The target is the protein component of ribonuclease P from Bacillota.

Target sequence: MRKSYRVKKETEFQQVFETRNSYANRQFVIYVLEKPGQPHFRVGISVGKKIGNAVARNWVKRRIRQSITELKPQLKQDADFLVIARPTVAGKSQAETKAYLSHALKLAHLLDND

Starting sequence of the 71-residue minibinder: QLYDENGFRWSAKAAEELDFEGEDEDPSAEAAIAMLSAFASMFGKRAGESEEYRDRMEFFSALAEKVRREQ

The predicted pose of the binder on its target:
Amino acid sequence: MRKSYRVKKETEFQQVFETRNSYANRQFVIYVLEKPGQPHFRVGISVGKKIGNAVARNWVKRRIRQSITELKPQLKQDADFLVIARPTVAGKSQAETKAYLSHALKLAHLLDND
Amino acid sequence: QLYDENGFRWSAKAAEELDFEGEDEDPSAEAAIAMLSAFASMFGKRAGESEEYRDRMEFFSALAEKVRREQ
């Protein structure tokens, strides 16, 4: 193979038994830990200072919380996950935030696509 | 330096730039710290094998410590 000099950013490490535990789109990074037997999910929400000032960050957190509340019946219950907001989500509406989050949660296999 | 396929940088410094809010039906700081420590432990088992695993371990460890400080 001719690509003699590859950046090995995605394959730097041999993963003998690791499963995928992080998923992302442009607006969110989702980190998942499976918890077989857990009766309901647990979620952490992280919003960085690059989003904006405290008011802007609180708005983003509130829209994420509301989105999770609305999605709660459909979410995988035997998992812990962390939702990390990326700066591109700043200023988005509730509906846009929920749509972006739903997409990320589907990538993470936390949201059933039925 | 190595980073994930989307350019996000997993570092202790990046963790200090984040607000954290643990959320489940009835979360506590203790539960949030346990969750974050479990993530740190998962990557910590292989931290010597990859810069990415080490960075993720440090990120989650720093975030757990931040929650602890902000009790």

All structures and binding effects described here are computed predictions rather than measurements.

In the first round, swapping E17R/E25M into the starting design, the initial baseline, impairs predicted binding. Beforehand, binder E17, in helix 1, shares a main-chain hydrogen bond with target K49, while binder E25, in a loop, rests against target H40 and forms a salt bridge with target K72. The variant cannot be placed reliably on the target, so its contacts are unknown. Methionine cannot keep the salt bridge, and arginine brings a positive charge toward a lysine, so a poorer charge match is plausible, although neither replacement can be singled out. The baseline stands.

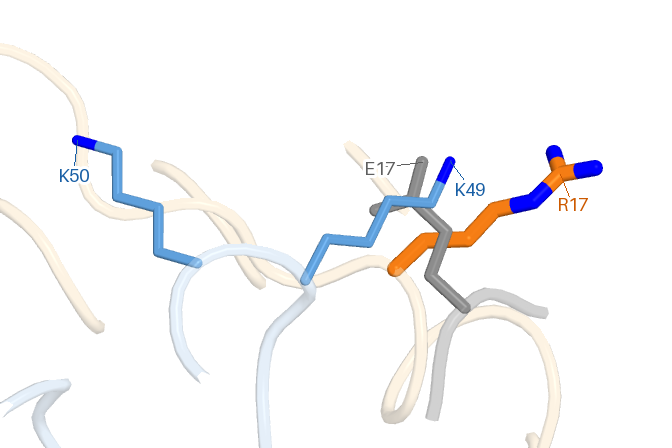
Binder replacement E17R beside target K49 and K50, with the old side chain in gray, the new one in orange and the target's residues in blue. The close-ups each come from a single predicted structure, whose polar contacts are dashed; only those that persist from model to model count as bonds in the text.

In the second round, L18M/D24A leaves the design a stronger predicted binder. On strand 1 of the binder, L18 only grazes target S46, V47 and G48, whereas M18 settles against them, perhaps because an unbranched, flexible chain follows this stretch of the target more closely. In the binder loop just past the strand, D24 leans on target R42, and A24 has no lasting contact in this model. Binder helix 2 also gains contacts, M35 with target R42 and L82, and F39 with target L82. The credit belongs to the pair, and both replacements enter the baseline.

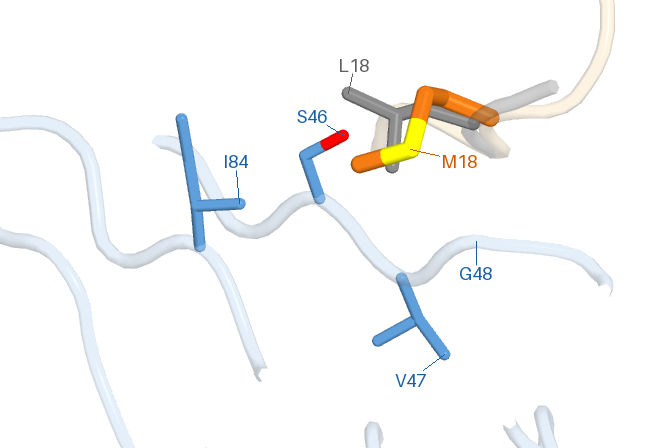
Binder replacement L18M with target S46, V47, G48 and I84.

Relative to this baseline, F20V weakens the modelled association. Binder F20 extends from strand 1 to lie over target G44 and L82, while valine merely brushes target I45 and S46. Binder F39 also loses target L82, and binder E21 its packing against target R65, though binder L2 gains a backbone hydrogen bond to target R86. A glycine in a sheet leaves room above it for a large, flat side chain, and valine is probably too short to fill that space. F20 is retained.

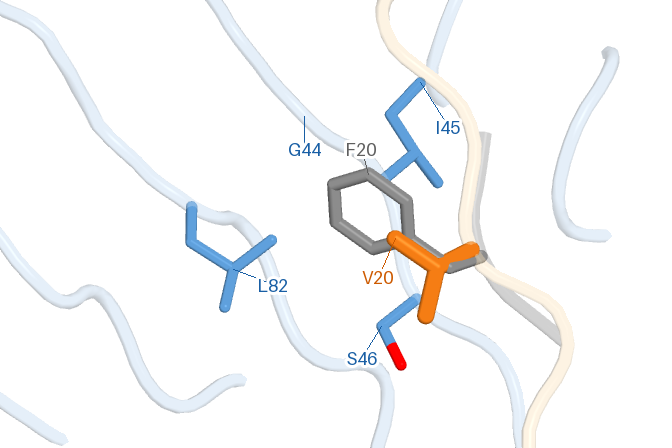
Binder replacement F20V with target G44, I45, S46 and L82.

For G22F/A34N, the computed verdict is far better binding. Binder G22, on strand 1, has only marginal contact with target V43 and G44; phenylalanine supplies a ring that lies against target R42 and V43. In binder helix 2, A34 has no consistent partner, whereas N34 hydrogen-bonds to target R42. Arginine suits both, since its long side chain offers a packing surface and ends in hydrogen-bond donors. The binder also shifts on the target: its D19 and E25 gain packing with target K61 and H40, respectively, while its E21 gives up packing with target R65, and its M35 and F39 leave target L82. The gain may arise around target R42, but it cannot be divided between the replacements. Both are carried forward.

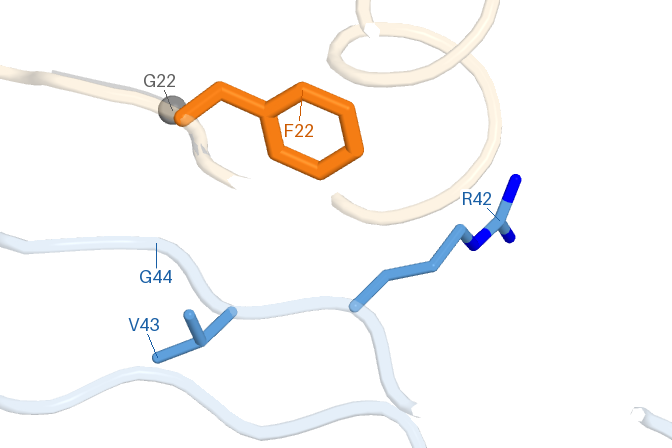
Binder replacement G22F with target R42, V43 and G44.

Introduced into the baseline, M35E/F60Y produces a large loss in predicted binding. Binder M35, in helix 2, sits against target D80, and binder F60, in helix 3, against target Y31 and L82. No dependable bound arrangement emerges for the variant. Glutamate would put a negative charge beside an aspartate, and tyrosine would bring a hydroxyl into a largely nonpolar contact. Either could be costly, and neither is kept.

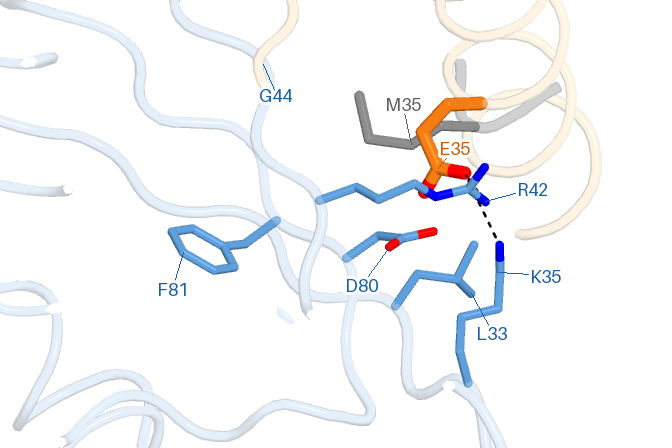
Binder replacement M35E with target L33, K35, R42, G44, D80 and F81.

The sixth round swaps in W10P, which boosts predicted binding. Binder W10, in a loop, covers target V29 and I84, whereas proline only skims target Y31. The likely explanation lies with nearby binder F8, which now gains contact with target Y31 and I84. Removing the bulky indole, or restricting the loop with proline, may let the phenyl ring occupy this hydrophobic patch to better effect. A residue can thus lose contacts of its own while the design improves. P10 joins the baseline.

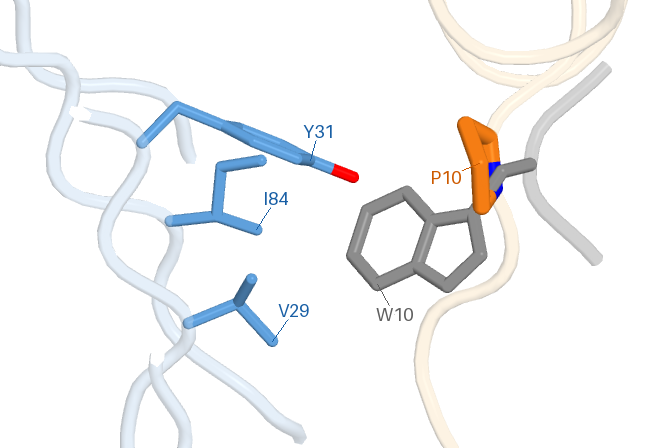
Binder replacement W10P with target V29, Y31 and I84.

Y3F/R46S leaves the design about as good a binder in the prediction. Binder loop residue Y3 touches target A24, while F3 makes only glancing contact with target R86. Binder R46, in helix 2, lies against target R20 despite their like charges, and serine removes both the contact and the repulsion. Elsewhere, binder E25 gains a salt bridge with target K72, and binder E17 loses its main-chain bond to target K49. These changes may offset one another, and the baseline is unchanged.

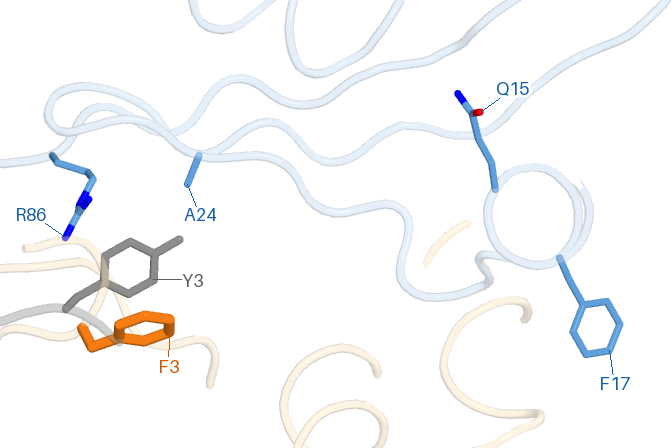
Binder replacement Y3F with target Q15, F17, A24 and R86.

Tried alone against the same baseline, R46S does not appreciably alter the computed association. Serine again gives up the contact with target R20. Binder R56 gains a hydrogen bond to target S22, while some contacts lapse, including that of binder F8 with target Y31. Relief of the repulsion may be worth about as much as the packing it costs, or the position may simply matter little. R46 stays.

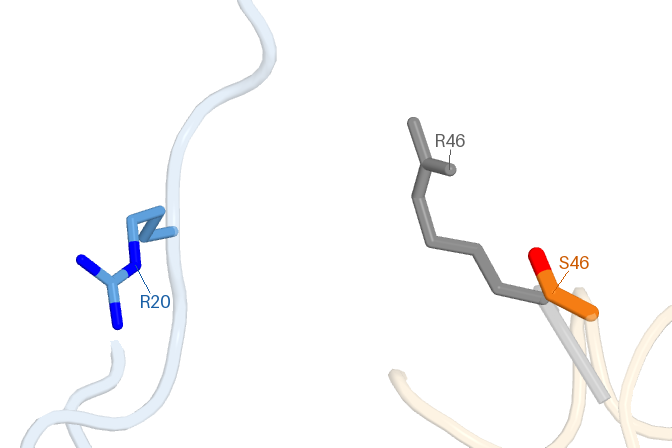
Binder replacement R46S with target R20.

For Y3F/A38S, the prediction is essentially no difference. Binder F3 this time rests on target T19, in place of the tyrosine's contact with target A24, and binder E5 and N6 gain backbone hydrogen bonds to target R86. Position 38, in binder helix 2, stays at the fringe of target L33 as either alanine or serine. The varying partners of F3 suggest an adaptable loop in which the tyrosine hydroxyl contributes little. Neither replacement is adopted.

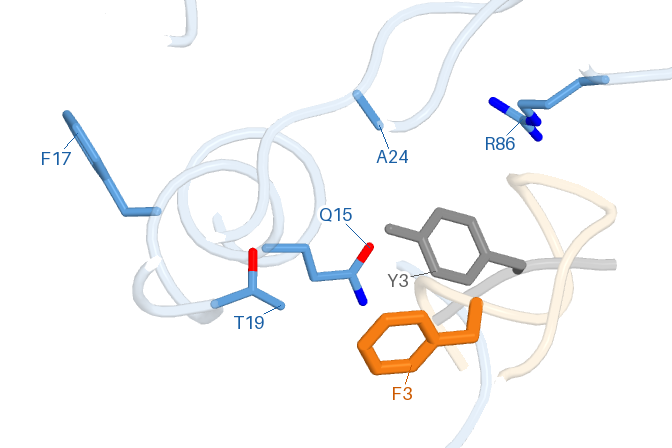
Binder replacement Y3F with target Q15, F17, T19, A24 and R86.

In the tenth round, introducing E21N/A31W produces a large drop in expected binding. Binder E21, on strand 1, pairs with the backbone of target I45 and forms salt bridges with target K61 and R65. Asparagine keeps the backbone pairing and hydrogen-bonds to target K61, but has no charge to offer. In binder helix 2, W31 presses against target R42, which A31 scarcely reaches, and binder M35 loses its contact with that arginine. Lost charge pairing, crowding by tryptophan or both could be responsible, and a new salt bridge from binder E23 to target R65 does not make up the difference. The pair is discarded.

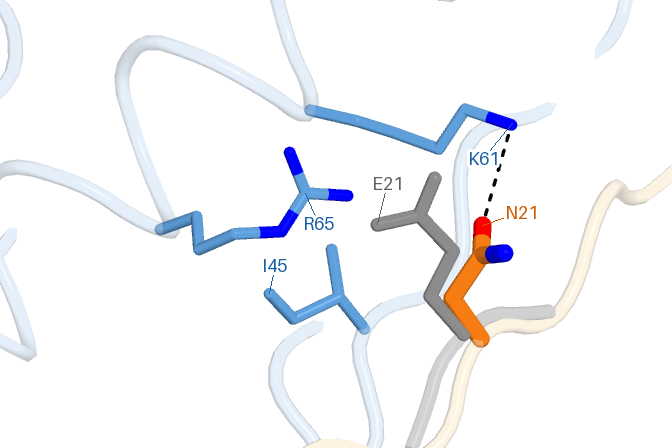
Binder replacement E21N with target I45, K61 and R65.

Swapped into the baseline, D19Y/E23M severely impairs predicted binding. Both positions lie on binder strand 1. D19 makes backbone hydrogen bonds with target S46 and V47 and salt bridges with target R57 and K61, while E23 pairs with the backbone of target V43 and lies against target V43 and R65. The variant has no trustworthy position on the target. Removing acids that face a basic helix is a likely cause, and tyrosine may also be too bulky for the aspartate's site. The baseline keeps both acids.

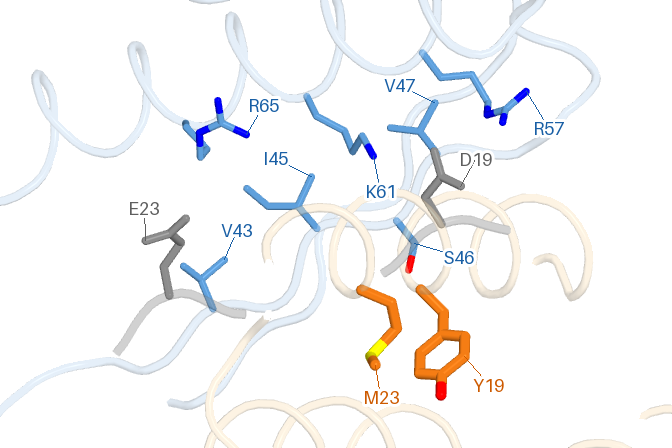
Binder replacements D19Y/E23M, with the variant laid onto the earlier design's pose, beside target V43, I45, S46, V47, R57, K61 and R65.

F20N makes the design a weaker binder in the model. Asparagine hydrogen-bonds to target S46 but abandons the phenyl ring's contacts with target G44 and L82. Along the same binder strand, D19 loses its bond to target S46 and its salt bridge with target K61, although F22 gains contact with target G44. Since both a small nonpolar residue and a polar one fall short at binder position 20, the site appears to need hydrophobic bulk. F20 again remains.

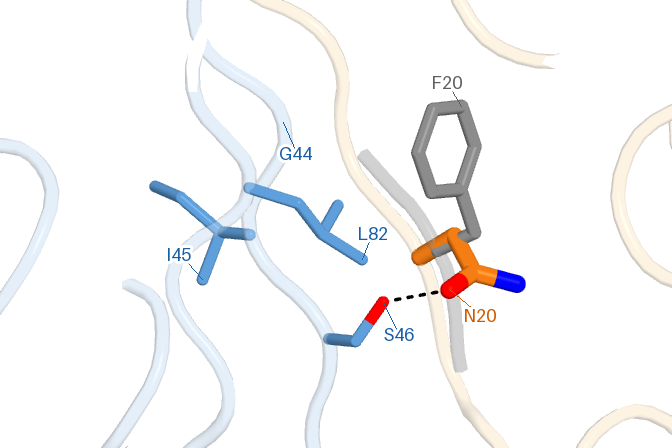
Binder replacement F20N with target G44, I45, S46 and L82.

Compared with the baseline, Y3Q/E5W leaves the predicted association about the same. Both sit in the binder's N-terminal loop. Glutamine drops the tyrosine's contact with target A24, and tryptophan, replacing a glutamate with no regular partner, only brushes target R86. Binder R56 gains a hydrogen bond to target S22. A large side chain seems to add little where it finds no surface to settle on, and the pair is not carried forward.

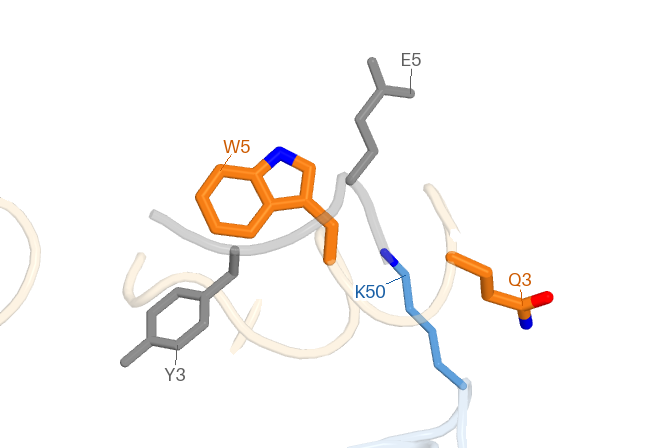
Binder replacements Y3Q/E5W, with the old binder laid onto the new pose and target K50 drawn.

The fourteenth round brings N6G/E23L, with no real difference in computed binding. Binder loop position 6 stays peripheral, near target P87 as asparagine and near target R86 and P87 as glycine. Binder L23 preserves the glutamate's backbone bond to target V43 and its packing against target V43 and R65, and also reaches target I45. Salt bridges are traded elsewhere: binder E21 loses target K61, while binder E25 and R46 gain target K72 and E18, respectively. The baseline is unchanged. Charge at binder position 23 looks dispensable, which points to D19Y as the likelier source of the loss with D19Y/E23M, without proving it.

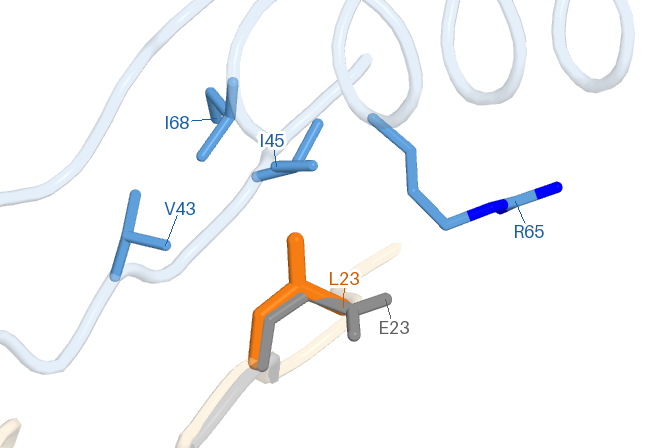
Binder replacement E23L with target V43, I45, R65 and I68.

Introduced at the same positions, N6S/E23D produces no net change in predicted binding. Binder S6 just grazes target R86. The shorter D23 keeps the backbone bond and packing with target V43 but no longer reaches target R65, against which binder E21 now packs while letting go of target K61. Glutamate, leucine and aspartate all preserve the main-chain pairing at position 23, which may explain its tolerance. Neither replacement is kept.

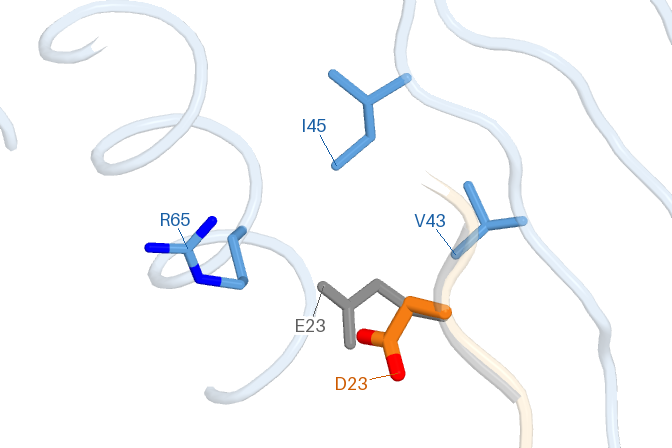
Binder replacement E23D with target V43, I45 and R65.

Swapping M18V into the baseline has little effect on modelled binding. On binder strand 1, valine retains the methionine's contacts with target V47 and G48 but not with target S46. Binder F8 and F43 also lose contact with target Y31 and N21, respectively. The contacts do not explain why these losses cost so little, though valine's preference for strands may compensate. M18 is retained.

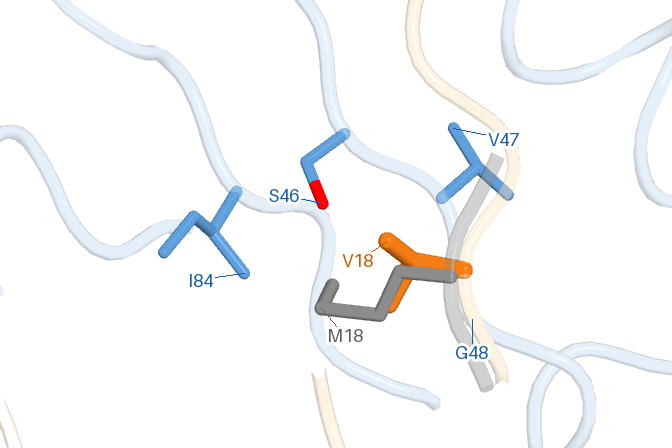
Binder replacement M18V with target S46, V47, G48 and I84.

L2D/F60D leaves the design a far weaker predicted binder. In the baseline, binder loop residue L2 lies against target F17, and binder F60 against target Y31 and L82. The variant yields no reliable complex. Each replacement puts a short, charged group at a hydrophobic contact, where shedding water is costly. F60 is also replaced in the unfavorable M35E/F60Y pair, which suggests that its plain phenyl ring matters, but neither round isolates it. The baseline stands.

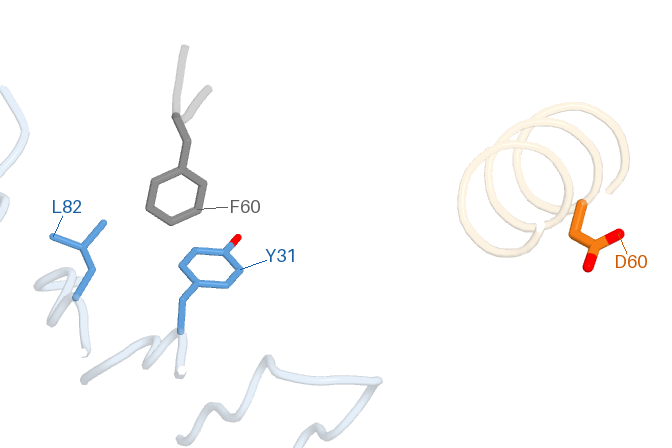
Binder replacement F60D, with the variant laid onto the earlier design's pose, beside target Y31 and L82.

Relative to the baseline, F8K greatly weakens the expected association. Binder F8 reaches from its loop onto target V29, Y31 and I84, and with lysine there the binder finds no convincing placement. This single replacement ties the loss to position 8. A flexible, charged chain is presumably a poor substitute for a ring on this nonpolar patch, particularly with target R86 nearby. F8 is kept.

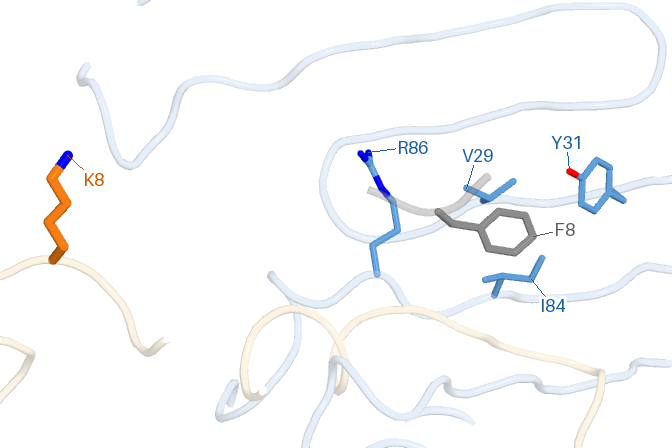
Binder replacement F8K, with the variant laid onto the earlier design's pose, beside target V29, Y31, I84 and R86.

The highest-ranked design of the series is the baseline set in the sixth round, carrying W10P/L18M/G22F/D24A/A34N. It is predicted to bind far better than the start, and its interface is modelled with confidence.

Final sequence: QLYDENGFRPSAKAAEEMDFEFEAEDPSAEAAINMLSAFASMFGKRAGESEEYRDRMEFFSALAEKVRREQ

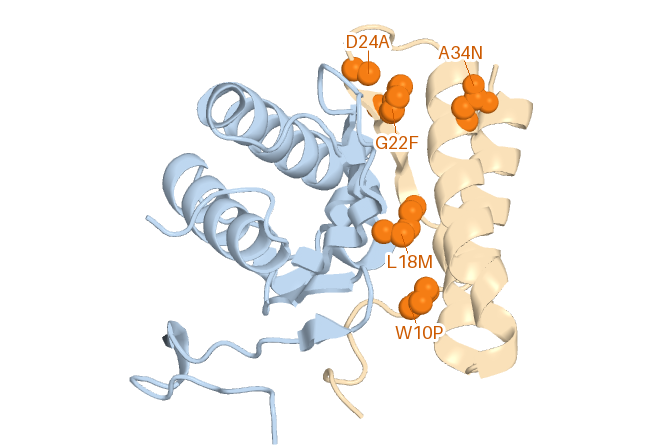
The whole final complex, with the target in pale blue, the binder in pale orange and the side chains that differ from the start as orange spheres.

Against this target, the predictions favor a binder that extends the target's sheet, with the backbone of binder residues 17, 19, 21 and 23 bonded to target K49, V47, I45 and V43. They favor acids at binder positions 19 and 21, facing target R57, K61 and R65. The alternating positions call for hydrophobic side chains: methionine or valine at 18, phenylalanine at 20 over target G44 and L82, and phenylalanine at 22 against target R42. The evidence for F22 is shared with N34, whose hydrogen bond does not persist in the final model.

The predictions also favor nonpolar cover for the face of the target's sheet. Binder F8, in a loop with proline at 10, covers target V29, Y31 and I84, and binder M35, F39, M42, F43, F59 and F60 line the surface around target Y31, L33 and L82. Binder positions 3, 5, 6, 23, 38 and 46 tolerate the replacements tried. The clearest things to avoid are a small or polar residue at binder position 20 and a lysine at 8. On the less direct evidence of paired replacements, the predictions also disfavor removing the binder's acids at 17, 19, 21 and 25, adding acids at 2 and 35, placing tryptophan at 31, and making position 60 more polar.